Scientist: The target is a HAD family hydrolase from Pseudomonadota: MILFLDFDGVLHPEPFERMFCHLERFEAVMRDFPAVEIVISSMWRYQFGLEALRARFSKDIVARIIDTTLLPEHSGADTLTREREILNWLIAHRRMDESWLAVDDADWEFQWHRDQLIACASHVGFDDKAAEALRGKMETTLTR

The starting minibinder is: MSIENIIRIILYVFYFFFSLKEFYQQVKKEKNKKKKKKKEKILKAYTKEKTRKLIHKIKRLIQ

Here is the predicted structure of the unmutated complex.
Amino acid sequence: MILFLDFDGVLHPEPFERMFCHLERFEAVMRDFPAVEIVISSMWRYQFGLEALRARFSKDIVARIIDTTLLPEHSGADTLTREREILNWLIAHRRMDESWLAVDDADWEFQWHRDQLIACASHVGFDDKAAEALRGKMETTLTR
Amino acid sequence: MSIENIIRIILYVFYFFFSLKEFYQQVKKEKNKKKKKKKEKILKAYTKEKTRKLIHKIKRLIQ
């Protein structure tokens, strides 16, 4: 199973307050589900490569961060919705058959797979409510 | 519109320009002509996507 992870409005509130203040809470959830792989879907991927993005995380989580979603130039499109960026990554890696979830504040960008989104409020981020929602979806998805 | 939402809009706009400035400075520091040209193209795409997301966040707070 693959988790697509946004940063801004997720791992910290947007704007710029207490950067990565929700990282510990996120990592605690991911430690409960050690088989789940992480792909970074953040706009931070425009500026930073995978290793720089990984460097923010604890060592046990770093190994589980396998990639980022594609840049627009590589995908052949000018701009895409977050959902289309996720689908393009799954297609490119031939993993469309795998279960996936997304944690993101841009809920307006998901149309077809809204059941797979854990939506955060941009000014709050990954709070206890979002963490509980992610745990619930992980349990449901992994048990099938 | 609430005072909290007005403050949030101002902060979203500030964060938007701060993010663009940070990326622009990263591009400006690049010495390799080919890498700099590639980063300039990525910055254009970044700016377009960041603008679209900003507009959606502002519209949500106005409504």

Colleague: All structures and binding effects here are predictions, not measurements.

Scientist: The first round is Q26N/I62F. Binder Gln26 grazes target Gln47 and Phe48, while Ile62 has no lasting contact. What happens?

Colleague: Predicted affinity holds level, so the starting design remains the reference, our best so far. Asn26 hydrogen-bonds to target Gln47 and Phe62 stays unengaged, apparently adding little.

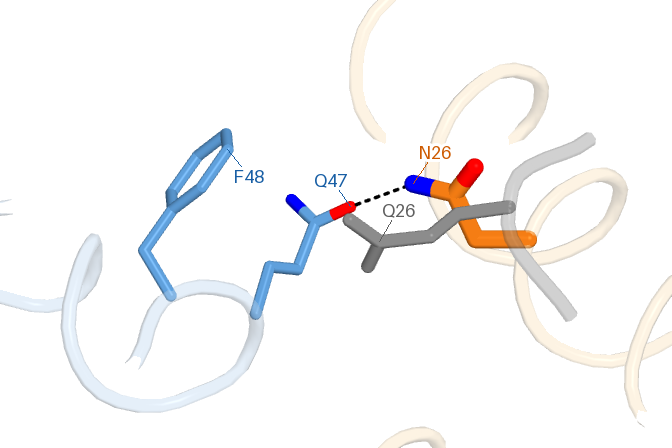
Q26N beside target Gln47 and Phe48, with the old side chain gray, the new orange and the target blue. Each close-up shows one of several predicted models, with close polar atoms joined by dashes; the discussion ignores those that don't recur across predictions.

Scientist: And F14K/S19F/I42E/K50Q? Binder Phe14 has no steady partner. Ser19 brushes target Gln47, Ile42 meets target Tyr46, and Lys50 touches target Met43 and salt-bridges Glu14.

Colleague: The set is predicted to be harmless, but isn't kept. Phe19 reaches target Phe16, whereas Gln50 loses the bridge and Glu42 nears the like-charged target Glu73. These effects may cancel.

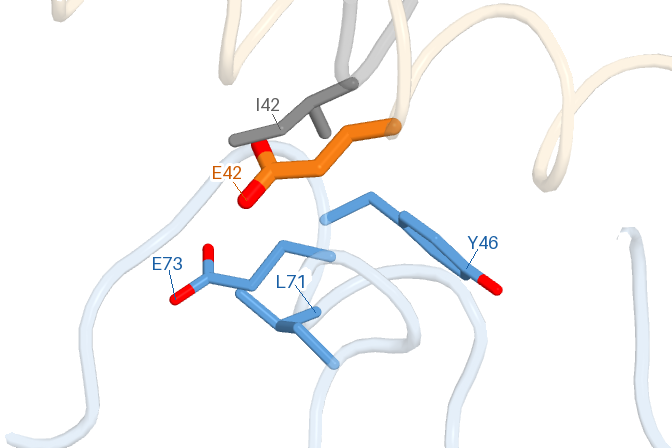
I42E with target Tyr46, Leu71 and Glu73.

Scientist: What about F14L/F23R? Of these, only Phe23 engages the target, at Tyr46 and Gln47.

Colleague: It underperforms in silico. Arg23 hydrogen-bonds to target Gln47 but leaves Tyr46. Since Leu14 makes no stable contact, lost aromatic packing is the likelier cause.

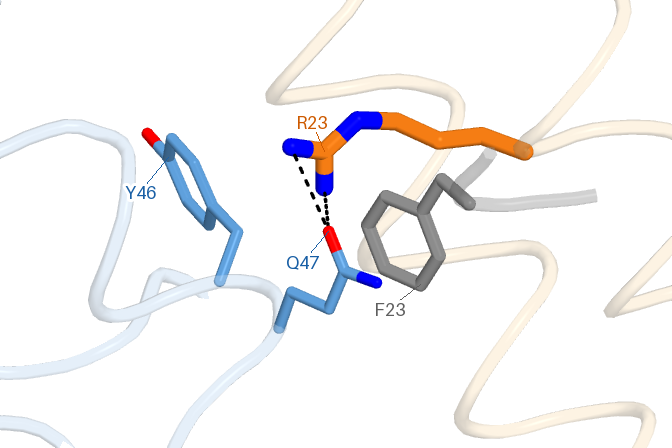
F23R with target Tyr46 and Gln47.

Scientist: Next is R8F/Y15F/F23S/E49D. Besides Phe23's contacts, Arg8 touches target His123, Tyr15 covers target Glu14 and Pro15, and Glu49 meets target Met43 and hydrogen-bonds to target Tyr46.

Colleague: Predicted affinity falls steeply, and no reliable binding pose emerges. Removing the ring at 23 and shortening the acid at 49 could both matter, but their effects can't be separated.

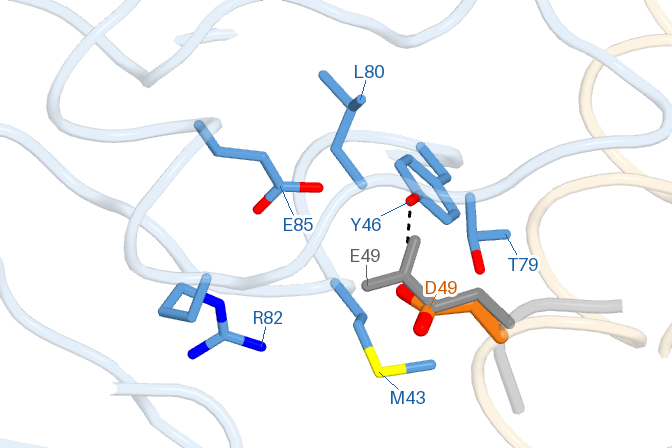
E49D with target Met43, Tyr46, Arg82 and Glu85.

Scientist: How does Y12R/K53H fare? Tyr12 rests on target Glu14 and Pro15. Lys53 touches target Met43 and bridges to Glu109, near positively charged Arg82.

Colleague: Predicted affinity rises, making this the reference. Arg12 salt-bridges target Glu14 and bonds to its backbone, while His53 settles against target Trp108 and Glu109. The added charge pair or reduced repulsion from Arg82 might explain it.

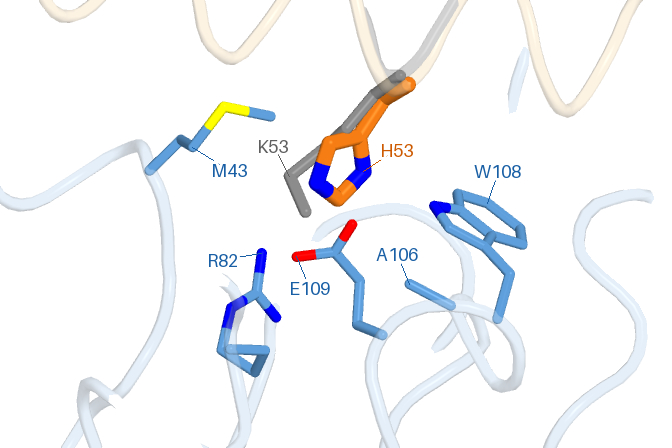
K53H with target Met43, Arg82, Trp108 and Glu109.

Scientist: From there, F23L/R52L? Phe23 lies against target Tyr46 and Gln47. Arg52 bonds to target Leu80's backbone and pairs with Glu109.

Colleague: This is predicted to be very harmful, leaving no trustworthy pose. Leucine supplies neither an aromatic face nor arginine's charge and hydrogen bonds, so either loss could contribute.

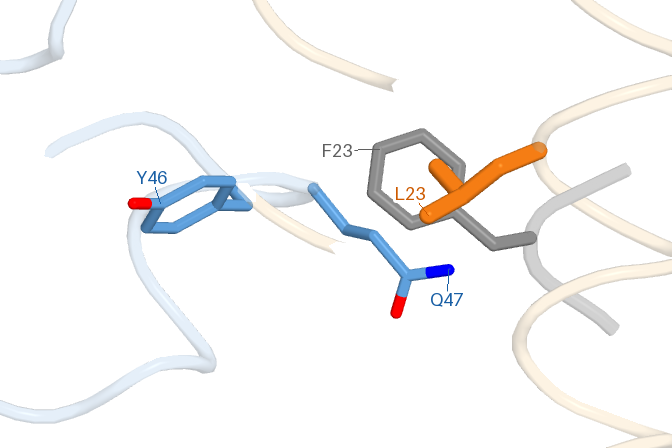
F23L with target Tyr46 and Gln47.

Scientist: F23L/A45G/Y46V/R52P changes those positions too, plus Ala45, on target Pro72, and binder Tyr46, on target Met43 and Tyr46. The result?

Colleague: It underperforms badly in silico, and its placement is uncertain. Beyond removing contacting side chains, the set introduces glycine and proline, which probably destabilize the second helix.

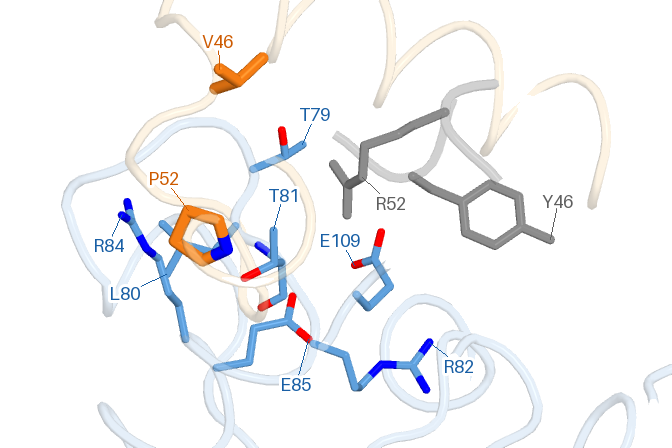
Y46V/R52P overlaid on the reference pose, near target Thr79, Leu80 and Glu109.

Scientist: What of R12Y/Y15K? Arg12 holds target Glu14, and both it and Tyr15 touch target Pro15.

Colleague: The pair outperforms the reference in silico and takes its place. Tyr12 regains its original packing, while Lys15 bonds to target Pro15's backbone and salt-bridges Glu17. Reaching another acid plausibly helps, and arginine at 12 evidently isn't essential.

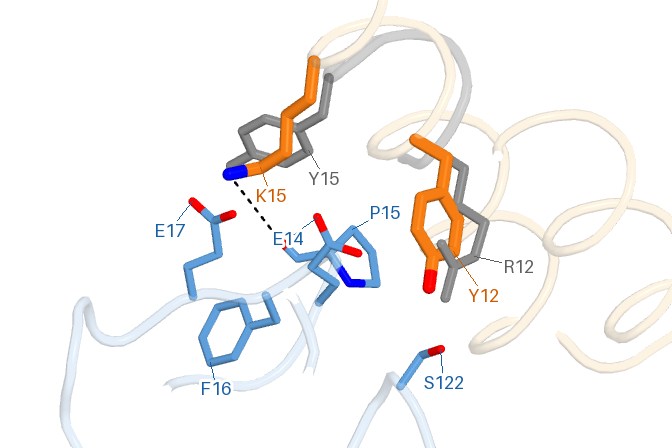
R12Y/Y15K with target Glu14, Pro15 and Glu17.

Scientist: And E49F/R52P? Glu49 bonds to target Tyr46 and pairs with Arg82. Arg52 engages target Thr79, Leu80 and Glu109.

Colleague: Predicted affinity falls sharply, with no dependable pose. Neither replacement can reproduce those polar side-chain links, and proline may also distort the helix.

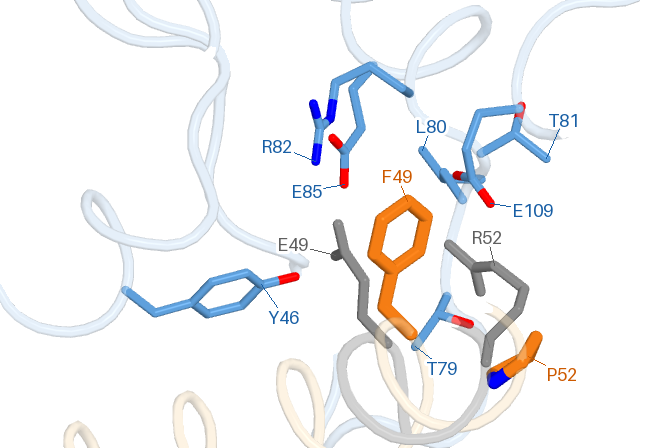
E49F/R52P overlaid on the reference pose, near target Tyr46, Arg82 and Glu109.

Scientist: Then R8L/L11G/I42L/A45L? Arg8 touches target Pro15 and His123, Leu11 target Pro15, Ile42 target Tyr46, and Ala45 target Pro72.

Colleague: Together they are predicted to be helpful, giving a new reference. The leucines keep those partners and each extend across the target: Leu8 to Phe16, Leu42 to Leu71, Leu45 to Thr79. Gly11 makes only glancing contact. Broader nonpolar packing likely outweighs that loss, though no replacement is isolated.

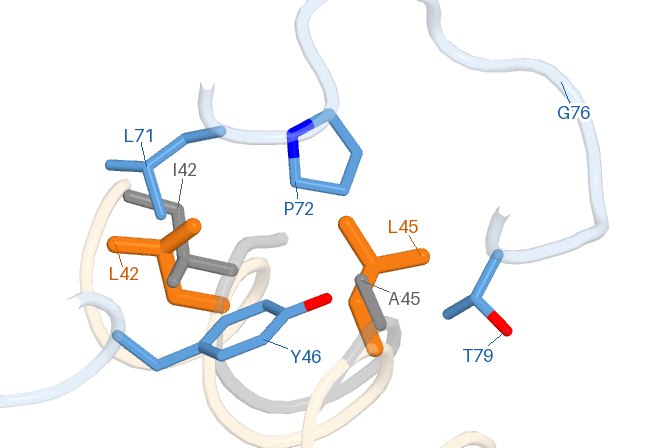
I42L/A45L with target Tyr46, Leu71, Pro72 and Thr79.

Scientist: How about Y46W/E49K? Binder Tyr46 leans on target Met43 and Tyr46. Glu49 pairs with target Arg82 but sits near acidic Glu85 and Glu109.

Colleague: Predicted affinity barely moves, so the reference stands. Trp46 keeps the same partners. Lys49 bridges both target acids and bonds to Leu80's backbone, but faces Arg82, while binder Arg52 loses its Leu80 and Glu109 links. It looks like an even trade.

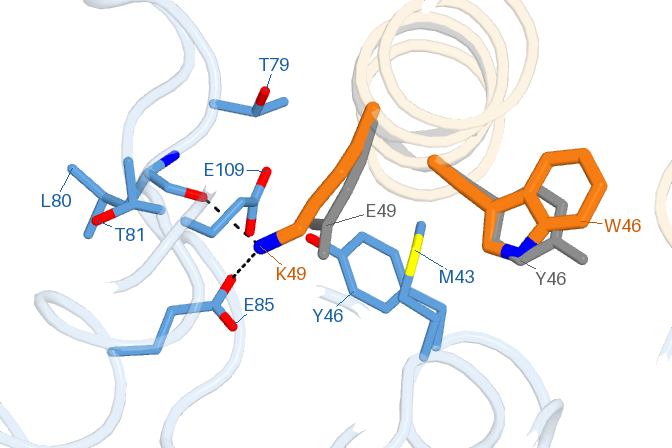
Y46W/E49K with target Met43, Tyr46, Glu85 and Glu109.

Scientist: In L42Y/R60H, Leu42 starts against target Tyr46 and Leu71, and Arg60 paired with target Asp107. What follows?

Colleague: It ties in silico and isn't adopted. Tyr42 adds contact with target Pro72 and a hydrogen bond to Glu73, perhaps offsetting the salt bridge lost as His60 disengages.

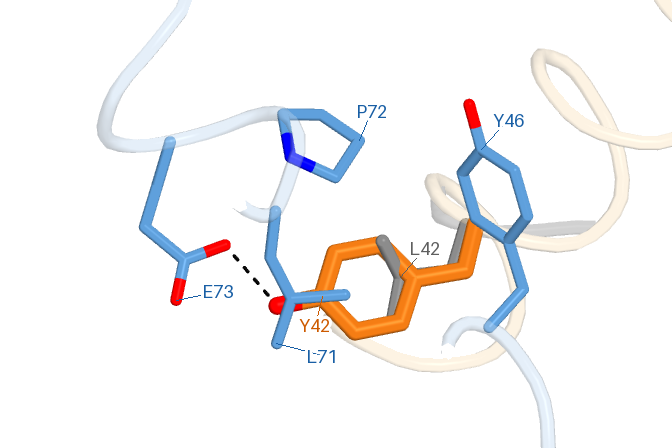
L42Y with target Tyr46, Leu71, Pro72 and Glu73.

Scientist: And G11Y/F23T? Gly11 skims target Pro15 and Phe16, while Phe23 covers target Tyr46 and Gln47.

Colleague: That is predicted to be harmful. Tyr11 rests on target Pro15 and Phe16, but Thr23 offers only a hydrogen bond to target Gln47. Losing the ring is again a suspect, although binder Leu8, Lys15 and Gln26 also shed contacts.

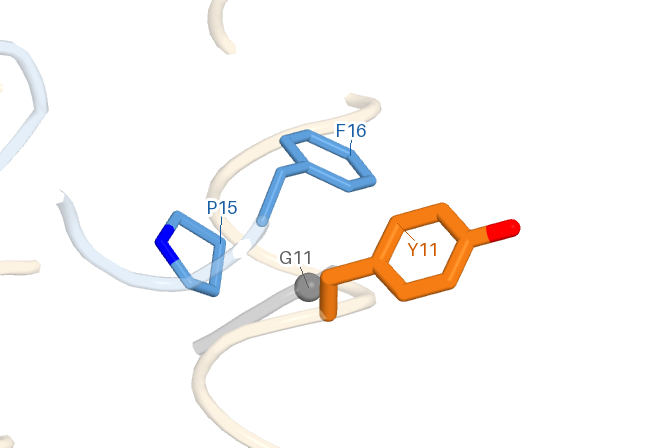
G11Y with target Pro15 and Phe16.

Scientist: What does K41M/L45Y do? Lys41 hardly reaches target Glu73, and Leu45 sits on target Pro72 and Thr79.

Colleague: Predicted affinity is about the same, and the reference stays. Met41 meets target Glu73 and His74. Tyr45 spreads further, bonding to the target backbone at His74 and Ala77. The contacts don't explain the absence of a gain.

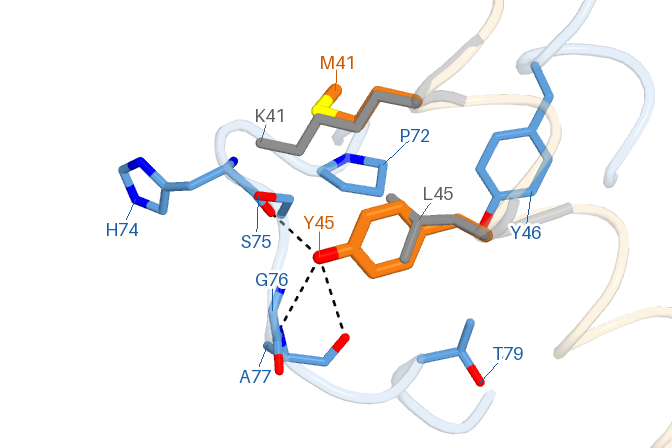
K41M/L45Y with target Pro72, His74, Ala77 and Thr79.

Scientist: Now F14L/Q26F/L42I/R60K? Phe14 is unengaged, Gln26 bonds to target Gln47's backbone, Leu42 touches target Tyr46 and Leu71, and Arg60 bridges to target Asp107.

Colleague: This round is predicted to be harmless and isn't carried forward. Lys60 preserves the bridge and touches target Trp108. Phe26 loses the hydrogen bond and Ile42 loses target Leu71, suggesting those contacts are dispensable in this combination.

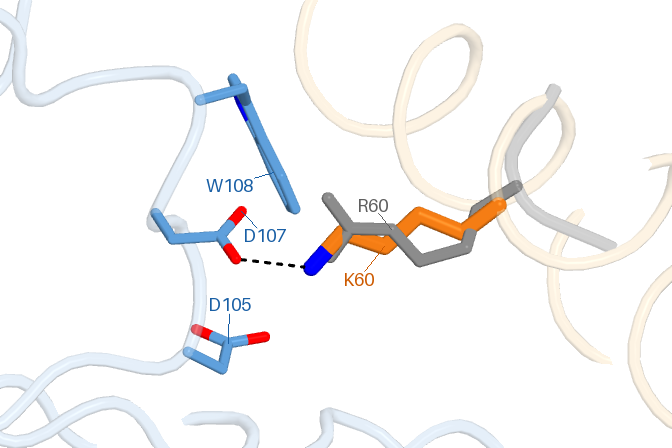
R60K with target Asp105, Asp107 and Trp108.

Scientist: And Y12M/K15R? Tyr12 contacts target Glu14 and Pro15, and Lys15 pairs with target Glu17.

Colleague: It draws level in silico, leaving the reference unchanged. Met12 retains only target Pro15, while Arg15 exchanges target Glu17 for Pro15 and Met19. New bridges from binder Lys50 and Lys57 to target Asp8 and Asp105 may compensate.

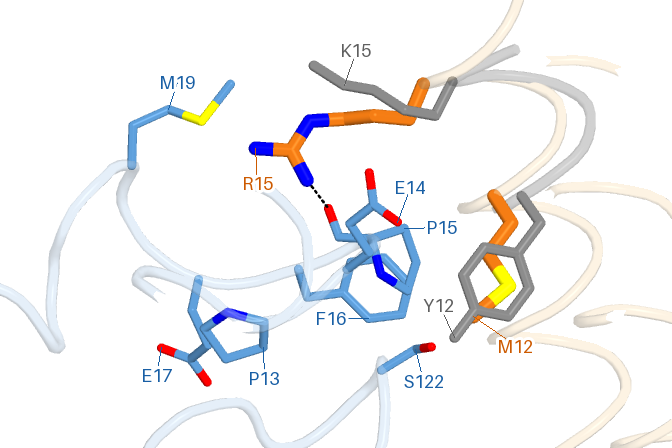
Y12M/K15R with target Glu14, Pro15, Glu17 and Met19.

Scientist: Which design is best overall?

Colleague: The one from round ten, carrying R8L/L11G/Y15K/I42L/A45L/K53H. It far outperforms the start in silico, with a confidently predicted interface: MSIENIILIIGYVFKFFFSLKEFYQQVKKEKNKKKKKKKEKLLKLYTKEKTRHLIHKIKRLIQ

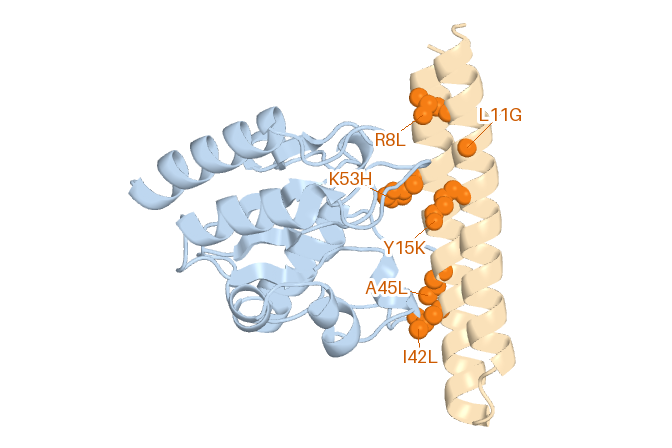
The final complex, with the target pale blue, the binder pale orange and changed side chains as orange spheres.

Scientist: So what does this target want from a binder?

Colleague: The predictions favor nonpolar packing alongside positive charges that meet its acids. On the first helix, that means Leu8 and Tyr12 around target Pro15, Lys15 near target Glu17, and aromatic Phe23 against target Tyr46 and Gln47.

On the second, they favor leucine-sized or larger groups at 42 and 45 by target Leu71 and Pro72, and an aromatic at 46 by target Met43. Charged residues at 49 and 52 serve the polar patch around target Arg82 and Glu109. His53 and His56 lie against target Trp108, while Lys48, Lys50, Lys57 and Arg60 meet the target acids Asp78, Glu14 and Asp107.

They disfavor helix-breaking proline and giving up Phe23 or Arg52. Every variant replacing either underperforms in silico, though always with other replacements alongside. Extra contacts alone don't guarantee higher predicted affinity.